# Sequence changes in a nanobody against a RelE toxin

## Target surface and starting binder

The binder covers a mixed surface on the addiction module toxin RelE from the Patescibacteria group, made of two helical stretches, neighboring strands and a short loop. RelE toxins are best known for cutting messenger RNA on the ribosome. The target chain is shown first, then the starting binder, a nanobody (VHH).

Target: MQGNYSVQIEDFAERHFIKSFQKKYKAHWDITLRAITAELERIDMLLKTDRAETMCDVGGIRIVKTKFKVVKTKESAKTSGNRCIVAWHPDKQFVYVLLIYGKTDLSGSNETAQWTKLVKENYPQYSKIL

Starting binder: EVQLQASGGGFVQPGGSLRLSCAASGSTFSSYAMGWFRQAPGKEREFVSAIGLSAGGRSYYADSVKGRFTISRDNSKNTVYLQMNSLRAEDTATYYCAPARLNSYTARDGYWGQGTQVTVSS

Folding the sequences together gives this model.
């Protein structure tokens, strides 16, 4: 079993979220993003930890939420509020990073409803499985 | 704003080697896979190789170059490299670097920089 998956950051995630992290954390963000990518390349292993959770698993596609901290910060992955939403396509050996958000990026009180809405709006191919 | 400068081309005999470099500025290098593409006169640009975000990330190659070319990236220098060994006449082309989509082996729009000419001839 090879756990190495190809990881691709989608344009919406880069444009709407990564630039904010880059501005806020500068060089620490670059290192953090490489670590996030390395973890996602082994998403099958990451899902065995408390830092990742399958949100749905339909038609061989899994939507996964992961937790992360930015390097050199005092927060834990859990308390940071930082999350990735990814689509894992095991049959193609790909992981697509759909969203990368922090505590202040989602408005309102229901995190799951908010990120689900963003995914459906920006990635219609996943709307039927959420 | 991203600027991409490909360099390292030249004339070489069949069987020879060249190493191409692509230096990027701006934040885009750290967010994307990077790829090499080439275009021979009268032909469409074609995919050559790509490498994922991490320094030890996955490498991808067109079938025509597998085993002969090696892509690498140095994130501390914002630079991607293409080591080209066992060069053949059909490798003659202008080589370009660009941020890439790994699922389709295509360049992302709006990033085409200058290319570097590679000519393989006896």
């Amino acid at each position: 079993m090879q756990g190495n998956y190809s990881v691709q950051i989608e344009d919406f995630a880069e444009r709407h979220f990564i630039k904010s992290f880059q501005k806020k954390y500068k060089a620490h963000w670059d290192i953090t993003l490489r670590a996030i990518t390395a973890e996602l390349e082994r998403i099958d292993m990451l899902l065995k930890t408390d830092r990742a959770e399958t949100m749905c698993d339909v038609g061989g596609i899994r939507i996964v939420k992961t937790k992360f901290k930015v390097v050199k910060t005092k927060e834990s992955a859990k308390t940071s509020g930082n999350r990735c939403i990814v689509a894992w396509h095991p049959d193609k050996q790909f992981v697509y990073v759909l969203l990368i958000y922090g505590k202040t990026d989602l408005s309102g009180s229901n995190e799951t409803a908010q990120w689900t809405k963003l995914v459906k709006e920006n990635y219609p191919q996943y709307s039927k499985i959420l | 704003e991203v600027q991409l400068q490909a360099s390292g081309g030249g004339f070489v005999q069949p069987g020879g080697s060249l190493r191409l470099s692509c230096a990027a500025s701006g934040s885009t290098f750290s967010s994307y896979a990077m790829g090499w593409f080439r275009q021979a006169p009268g032909k469409e640009r074609e995919f050559v190789s790509a490498i994922g975000l991490s320094a030890g990330g996955r490498s991808y190659y067109a079938d025509s170059v597998k085993g002969r070319f090696t892509i690498s990236r140095d994130n501390s220098k914002n630079t991607v490299y293409l080591q080209m060994n066992s060069l053949r006449a059909e490798d003659t082309a202008t080589y370009y670097c660009a941020p890439a989509r790994l699922n389709s082996y295509t360049a992302r729009d709006g990033y085409w920089g200058q290319g570097t000419q590679v000519t393989v001839s006896s």

Numbering runs sequentially along each chain and does not follow an antibody scheme. The structures are computed, and the effect of every mutation is inferred from how a structure prediction model rates the interface, not measured. Whether any of these designs truly binds is unknown.

In the starting model, the binder's CDR1 faces the target's helices: Ser30 hydrogen-bonds to the target's Asp30, and Tyr32 to its Asp11 and Glu14. In CDR2, Leu53 rests against the target's Ile9 and Thr37, while Arg58 reaches Asn4, Tyr5 and Ser6. CDR3 lies along a target strand. There, Leu102 and Asn103 both make backbone hydrogen bonds to Gln8 and sit against Phe94, and Arg101 and Arg108 form salt bridges with Asp11. The framework residues Tyr60 and Asn75 add contacts to the target's Ser6 and Arg34.

Each mutant below is built on the current lead, which at first is the starting binder.

## Y32D + S54L

This double mutant is about as likely to bind as the starting binder, by the model, and the lead does not change. The predicted pose, however, is a different one. Tyr32 gives up its places beside the target's Asp11 and Glu14, and Asp32 ends up near Glu53, a residue of like charge. Ser54, which makes only faint contact with the target's Glu41, becomes a leucine resting against Met55, Cys56, Trp115 and Leu130. The nonpolar leucine probably suits that greasy patch, but the pair cannot show what either mutation does alone.

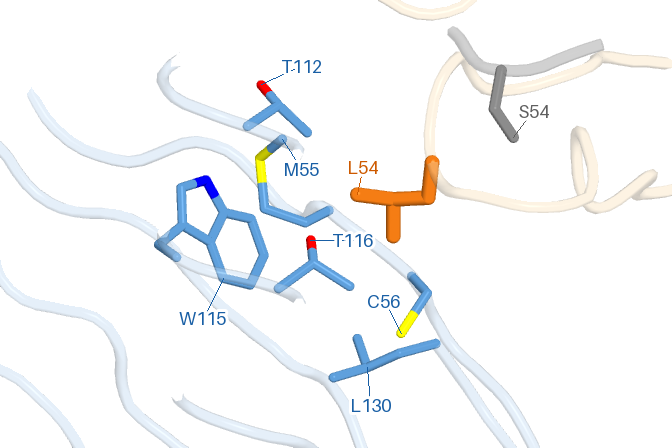
Close-up of S54L, with the old binder laid onto the new pose, near the target's Met55, Cys56, Thr112, Trp115, Thr116 and Leu130; the old side chain is gray, the new one orange and the target's residues blue. Dashes in these pictures mark polar contacts in a single prediction; the discussion ignores those that don't recur across predictions.

## N103R

The N103R mutant underperforms the current lead by a wide margin in silico and is dropped. Asn103, in CDR3, bonds to the target's Gln8 through both backbone and side chain, and lies against Phe94 and Tyr96. With arginine there, the model finds no reliable placement for the binder, so no new contacts can be read. A likely reason is size: arginine is much longer than the asparagine it replaces.

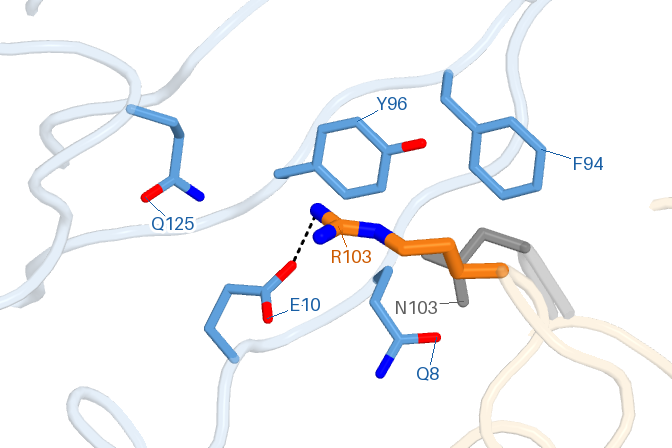
Close-up of N103R near the target's Gln8, Glu10, Phe94, Tyr96 and Gln125.

## R58H + N103A

Again the mutant is far less likely to bind than the current lead, by the model, and neither mutation is kept. Arg58 spans the target's Asn4, Tyr5 and Ser6 from CDR2, while Asn103 holds Gln8 in CDR3. Histidine is shorter than arginine, and alanine has no polar group with which to replace asparagine's side-chain bond. Either loss could matter, but the model offers no dependable pose and the two effects cannot be separated.

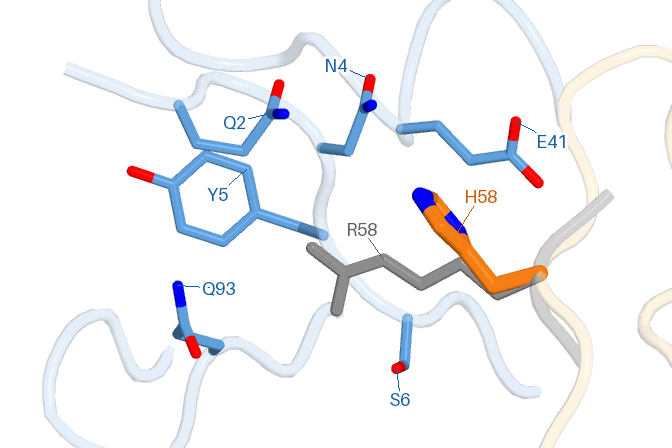
Close-up of R58H, laid onto the earlier design's pose, near the target's Gln2, Asn4, Tyr5, Ser6, Glu41 and Gln93.

## S30K

S30K outperforms the starting binder in silico and becomes the current lead. Ser30, in CDR1, has a hydrogen bond to the target's Asp30; Lys30 stays against the same residue and forms a salt bridge with it. Opposite charges probably account for the gain. In CDR2, Leu53 also shifts, touching the target's Arg34 and leaving Ile9.

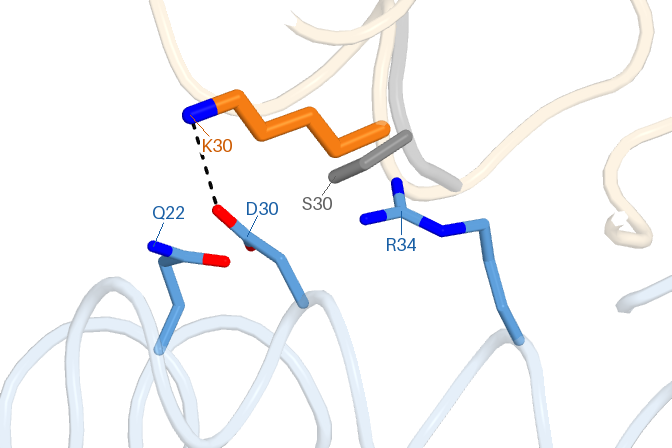
Close-up of S30K near the target's Gln22, Asp30 and Arg34.

## Y32W + L102R

Carrying S30K as well, this double mutant is far less likely to bind than the current lead, by the model, and is set aside. Tyr32 bonds to the target's Asp11 and lies against Glu14; Leu102 pairs its backbone with Gln8 and rests its side chain on Phe94. Tryptophan lacks tyrosine's hydroxyl, and arginine brings charge to a nonpolar contact, so both mutations are plausible causes. No trustworthy pose emerges to tell them apart.

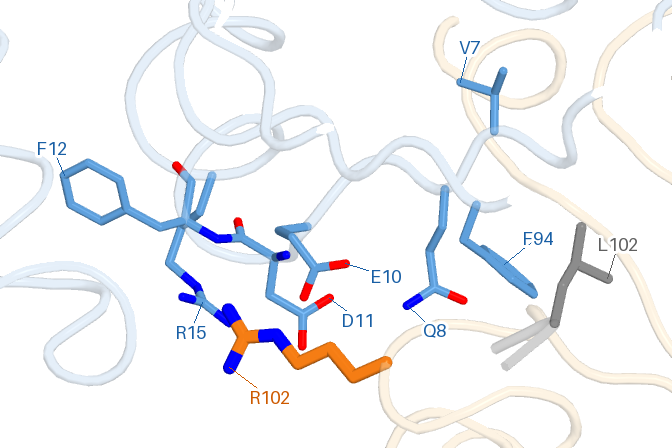
Close-up of L102R, laid onto the earlier design's pose, near the target's Val7, Gln8, Glu10, Asp11, Phe12, Arg15 and Phe94.

## T28W

The model rates this mutant far below the current lead, which stays as it is. Thr28, in CDR1, has no steady contact with the target, so the mutation removes no listed interaction. Even so, the predicted placement becomes unreliable. Tryptophan's bulk may disturb the loop or crowd the interface, though the contacts cannot confirm it.

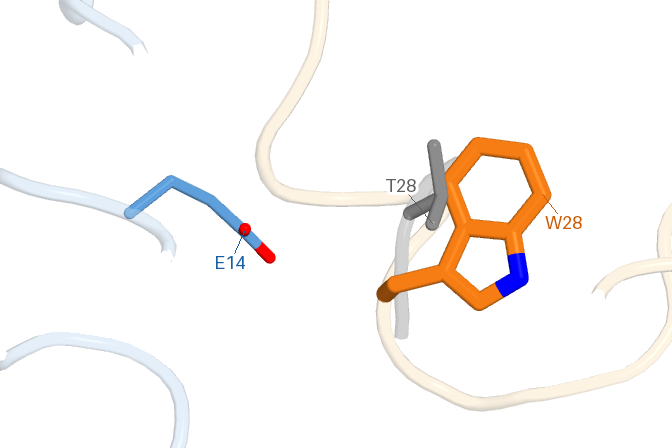
Close-up of T28W, laid onto the earlier design's pose, near the target's Glu14.

## R108K

R108K severely underperforms the current lead in silico, and arginine is retained. From CDR3, the Arg108 side chain hydrogen-bonds to the backbone of the target's Ile9 and forms a salt bridge with Asp11. Lysine keeps the positive charge, yet the model no longer settles on a dependable pose. Charge alone therefore seems insufficient, perhaps because lysine has fewer groups able to hydrogen-bond than arginine.

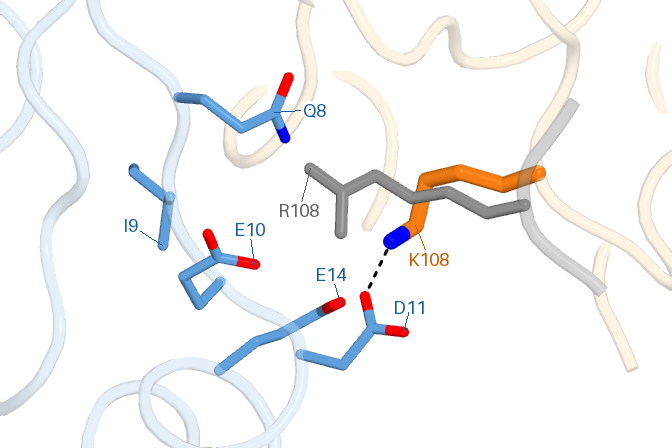
Close-up of R108K near the target's Gln8, Ile9, Glu10, Asp11 and Glu14.

## N103D

With this mutation the binder is more likely to bind than the current lead, by the model, so N103D joins S30K in a new lead. Asp103 keeps every contact listed for Asn103: the backbone and side-chain hydrogen bonds to the target's Gln8, the bond to Tyr96, and the contact with Phe94 and Tyr96. Leu53 regains Ile9. The contacts at position 103 do not explain the improvement; they show only that the similarly sized aspartate is well accommodated.

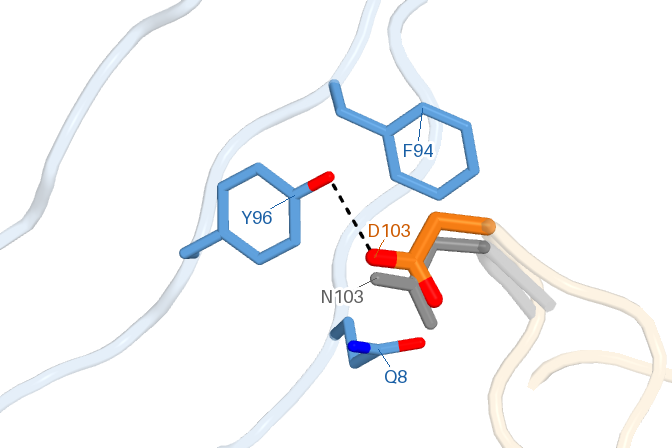
Close-up of N103D near the target's Gln8, Phe94 and Tyr96.

## S31I

S31I is less likely to bind than the current lead, by the model, and is not kept. Ser31, in CDR1, sits against the target's Glu14. Isoleucine stays there and adds Ile18 and Leu33, but its neighbors shift: Tyr32 exchanges its bond to Asp11 for one to Glu14, Leu53 leaves Ile9, and Arg58 loses its bond to Ser6. The extra nonpolar contact may not repay these losses.

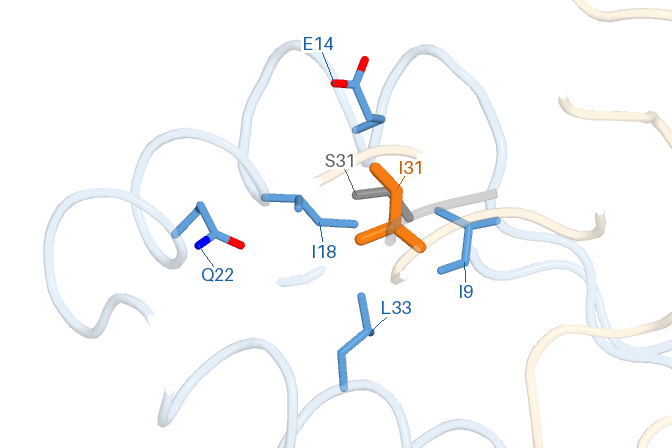
Close-up of S31I near the target's Ile9, Glu14, Ile18, Gln22 and Leu33.

## L102F

Phenylalanine at position 102 underperforms the leucine of the current lead in silico, and leucine stays. Both residues make the backbone hydrogen bond to the target's Gln8 and lie against Phe94. Elsewhere in the binder, Ser27 loses a bond to Gln22 while Ser31 gains one to Glu14. The contacts give no clear reason for the drop, although the larger aromatic ring may fit less comfortably.

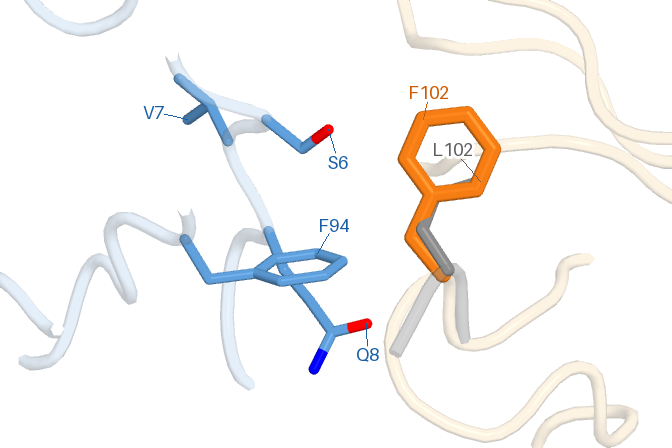
Close-up of L102F near the target's Ser6, Val7, Gln8 and Phe94.

## D103S

Replacing the lead's Asp103 with serine makes binding far less likely, by the model, and the mutation is rejected. Ser103 keeps the backbone and side-chain bonds to the target's Gln8 and still touches Phe94 and Tyr96, but its hydrogen bond to Tyr96 is gone. Serine is smaller and uncharged, which may weaken its hold here. In CDR2, Leu53 moves from Ile9 to Leu33, and Ser54 meets Ala38.

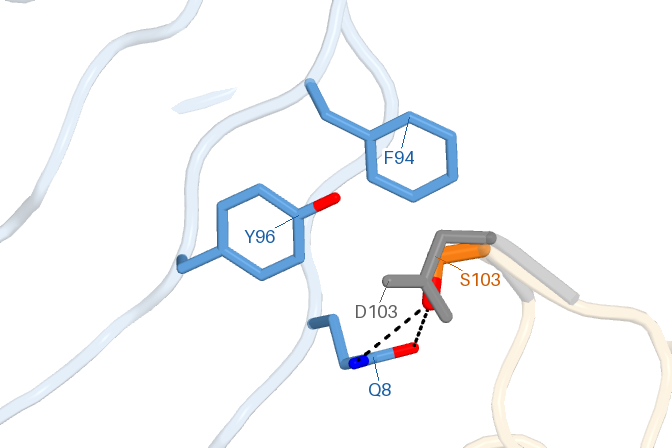
Close-up of D103S near the target's Gln8, Phe94 and Tyr96.

## S31P

S31P is also less likely to bind than the current lead, by the model, so Ser31 remains. Proline touches the target's Glu14, Ile18 and Leu33, the same trio that isoleucine meets at this position. Tyr32 gains a bond to Glu14, and CDR2 makes the same shift toward Leu33 and Ala38 seen with D103S. Like isoleucine, proline lacks serine's polar side chain, which may be what this partly charged spot favors.

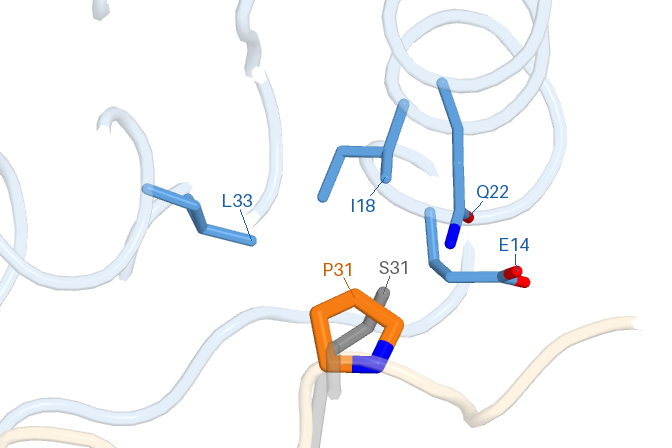
Close-up of S31P near the target's Glu14, Ile18, Gln22 and Leu33.

## G56T + A100V

The double mutant outperforms the current lead in silico, and both mutations are carried forward alongside S30K and N103D. Gly56, in CDR2, has no steady target contact, whereas Thr56 hydrogen-bonds to the target's Glu41. Position 100, in CDR3, has no steady contact before or after. The new polar contact is a plausible source of the gain, but neither mutation is tested alone, so valine's share is unknown. Leu53 and Ser54 again move to Leu33 and Ala38. That shift also accompanies weaker mutants, so it does not predict the outcome.

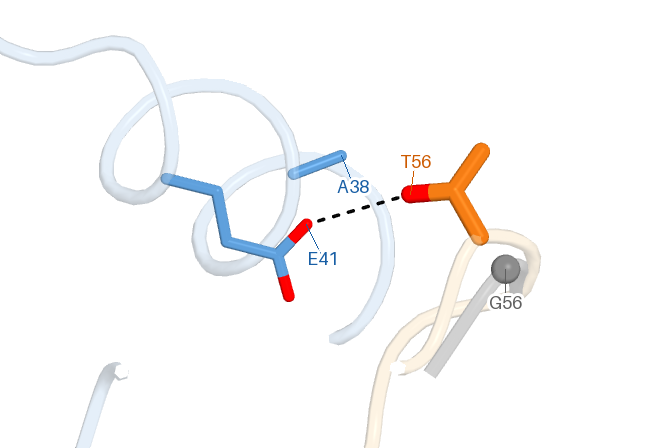
Close-up of G56T near the target's Ala38 and Glu41.

## L102G

Glycine at position 102 leaves the mutant far less likely to bind than the current lead, by the model, and is discarded. The backbone bond to the target's Gln8 survives, but the contact with Phe94 disappears with the side chain. This suggests that the backbone bond needs nonpolar support beside it. Other contacts loosen too: Ser31 loses Gln22, Leu53 loses Leu33 and Ser54 loses Thr37, while Thr28 gains a bond to Glu14.

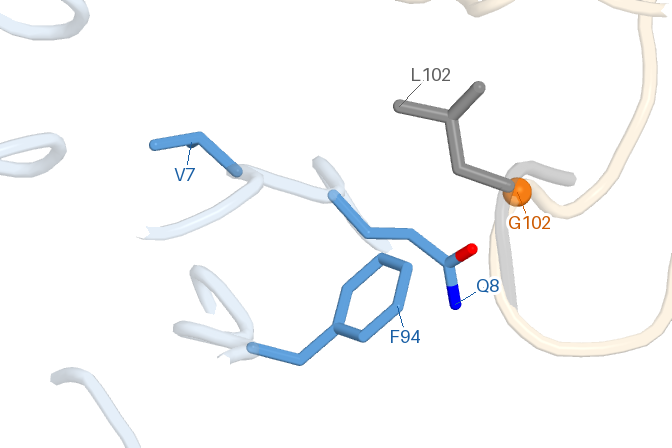
Close-up of L102G near the target's Val7, Gln8 and Phe94.

## R58T

R58T underperforms the current lead in silico, so the arginine is kept. In this lead, Arg58 makes only light contact with the target's Asn4, Tyr5 and Ser6, and Thr58 has no steady contact at all. Threonine is probably too short to reach them. Ser54 also loses its contact with Ala38.

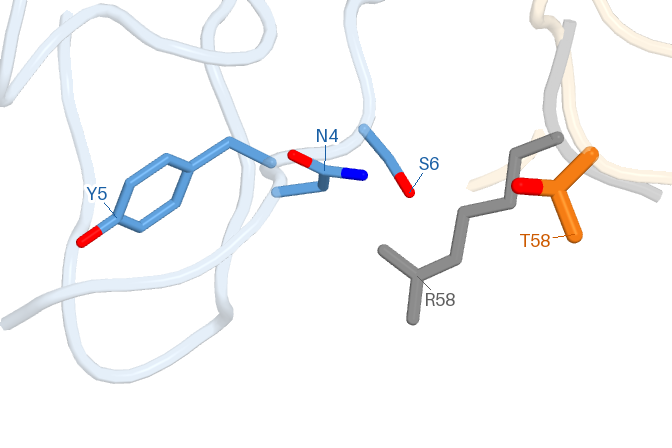
Close-up of R58T near the target's Asn4, Tyr5 and Ser6.

## D103Y

This mutant falls far short of the current lead in the model's estimate, and Asp103 stays. Aspartate bonds to the target's Gln8 and Tyr96 and sits against Phe94. Those aromatic neighbors might seem to invite a tyrosine, yet the model gives no dependable pose. The much larger side chain probably does not fit where aspartate does.

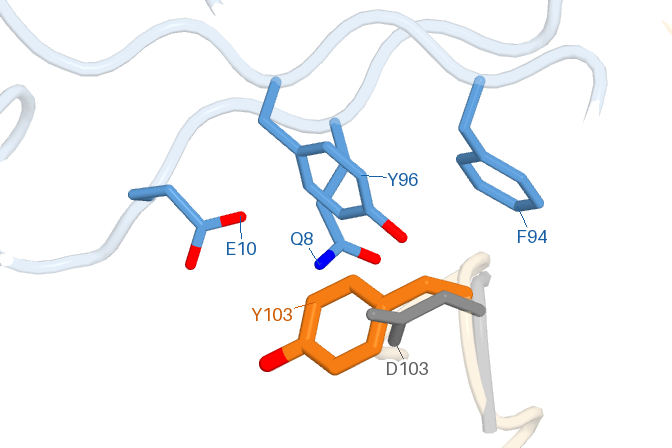
Close-up of D103Y, laid onto the earlier design's pose, near the target's Gln8, Glu10, Phe94 and Tyr96.

## R58S

Serine at position 58 is less likely to support binding than the lead's arginine, by the model, and is not adopted. The light contacts with the target's Asn4, Tyr5 and Ser6 vanish, as they do with threonine. A short side chain, even a polar one, seems unable to replace arginine's reach.

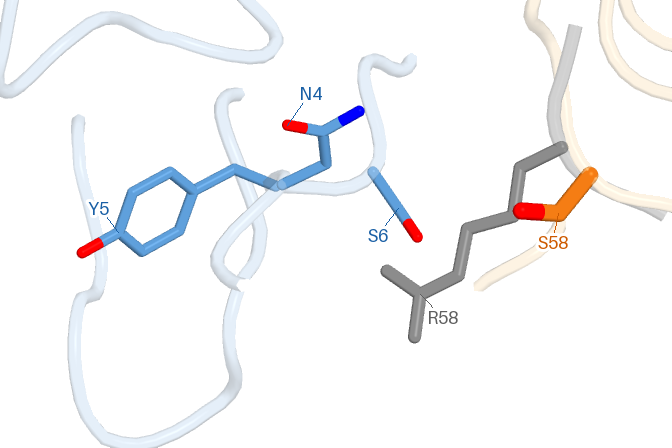
Close-up of R58S near the target's Asn4, Tyr5 and Ser6.

## R58G + D109E

The pair is less likely to bind than the current lead, by the model, and neither mutation is retained. Gly58 leaves Asn4, Tyr5 and Ser6, with only a faint contact to the target's Gln2. In CDR3, Asp109 lies near the like-charged Asp11, whereas Glu109 comes loosely near the oppositely charged Arg15. That change alone might be expected to help. Losing arginine's reach may outweigh it, but the mutations are not separated, and contacts from Ser31, Leu53 and Ser54 shift as well.

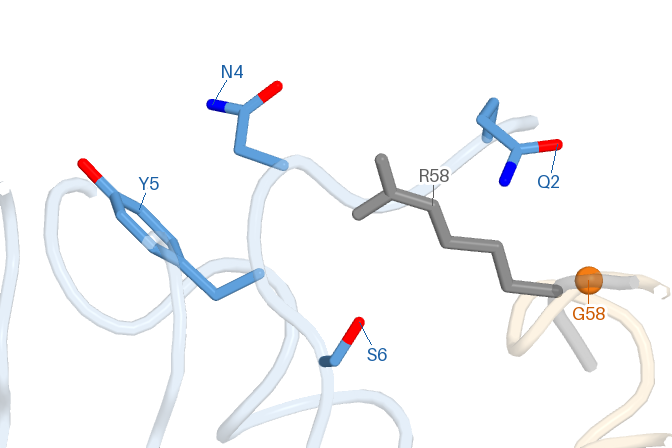
Close-up of R58G near the target's Gln2, Asn4, Tyr5 and Ser6.

## Final sequence

The overall best design is the lead carrying S30K, N103D, G56T and A100V. By the model, it is far more likely to bind than the starting binder, and its computed interface is confident.

Final binder: EVQLQASGGGFVQPGGSLRLSCAASGSTFKSYAMGWFRQAPGKEREFVSAIGLSATGRSYYADSVKGRFTISRDNSKNTVYLQMNSLRAEDTATYYCAPVRLDSYTARDGYWGQGTQVTVSS

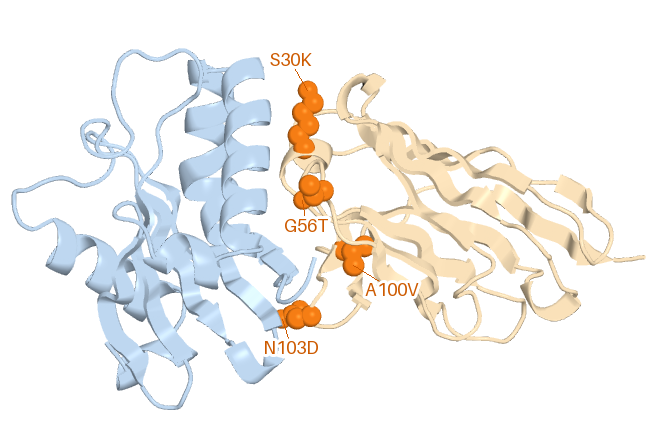
The whole final complex, with the target in pale blue, the binder in pale orange and the side chains that differ from the start as orange spheres.

## What this target wants from a binder

The predictions favor a binder that lays CDR3 along the target's Gln8 strand while CDR1 and CDR2 cover its helices. Position 103 is the most demanding of those tested: it favors a compact, acidic aspartate, with asparagine next. Serine, arginine and tyrosine all fare far worse, as does alanine in a paired mutant. Position 102 favors leucine, a medium-sized nonpolar side chain against Phe94. Phenylalanine costs something and glycine much more, while arginine fails only in company with Y32W.

Positive charge helps where it meets an acid, as Lys30 does at the target's Asp30. At position 108, though, arginine is favored over lysine beside Asp11 and Ile9, so the kind of positive group matters too. Position 58 also favors arginine: threonine and serine both weaken the prediction, and the histidine and glycine pairs agree without proving it.

In CDR1, position 31 favors small, polar serine over isoleucine or proline, even though both add nonpolar contacts. Tryptophan is best avoided at position 28. Tyr32 bonds to Asp11 in the final model, but its replacements appear only in pairs, so its importance remains an inference. Threonine at position 56 is promising for its bond to Glu41, though its benefit is not separated from that of Val100.

More contacts do not always mean a better prediction here. What the model favors is a side chain of the right size and charge at each position, with the CDR3 contacts left undisturbed.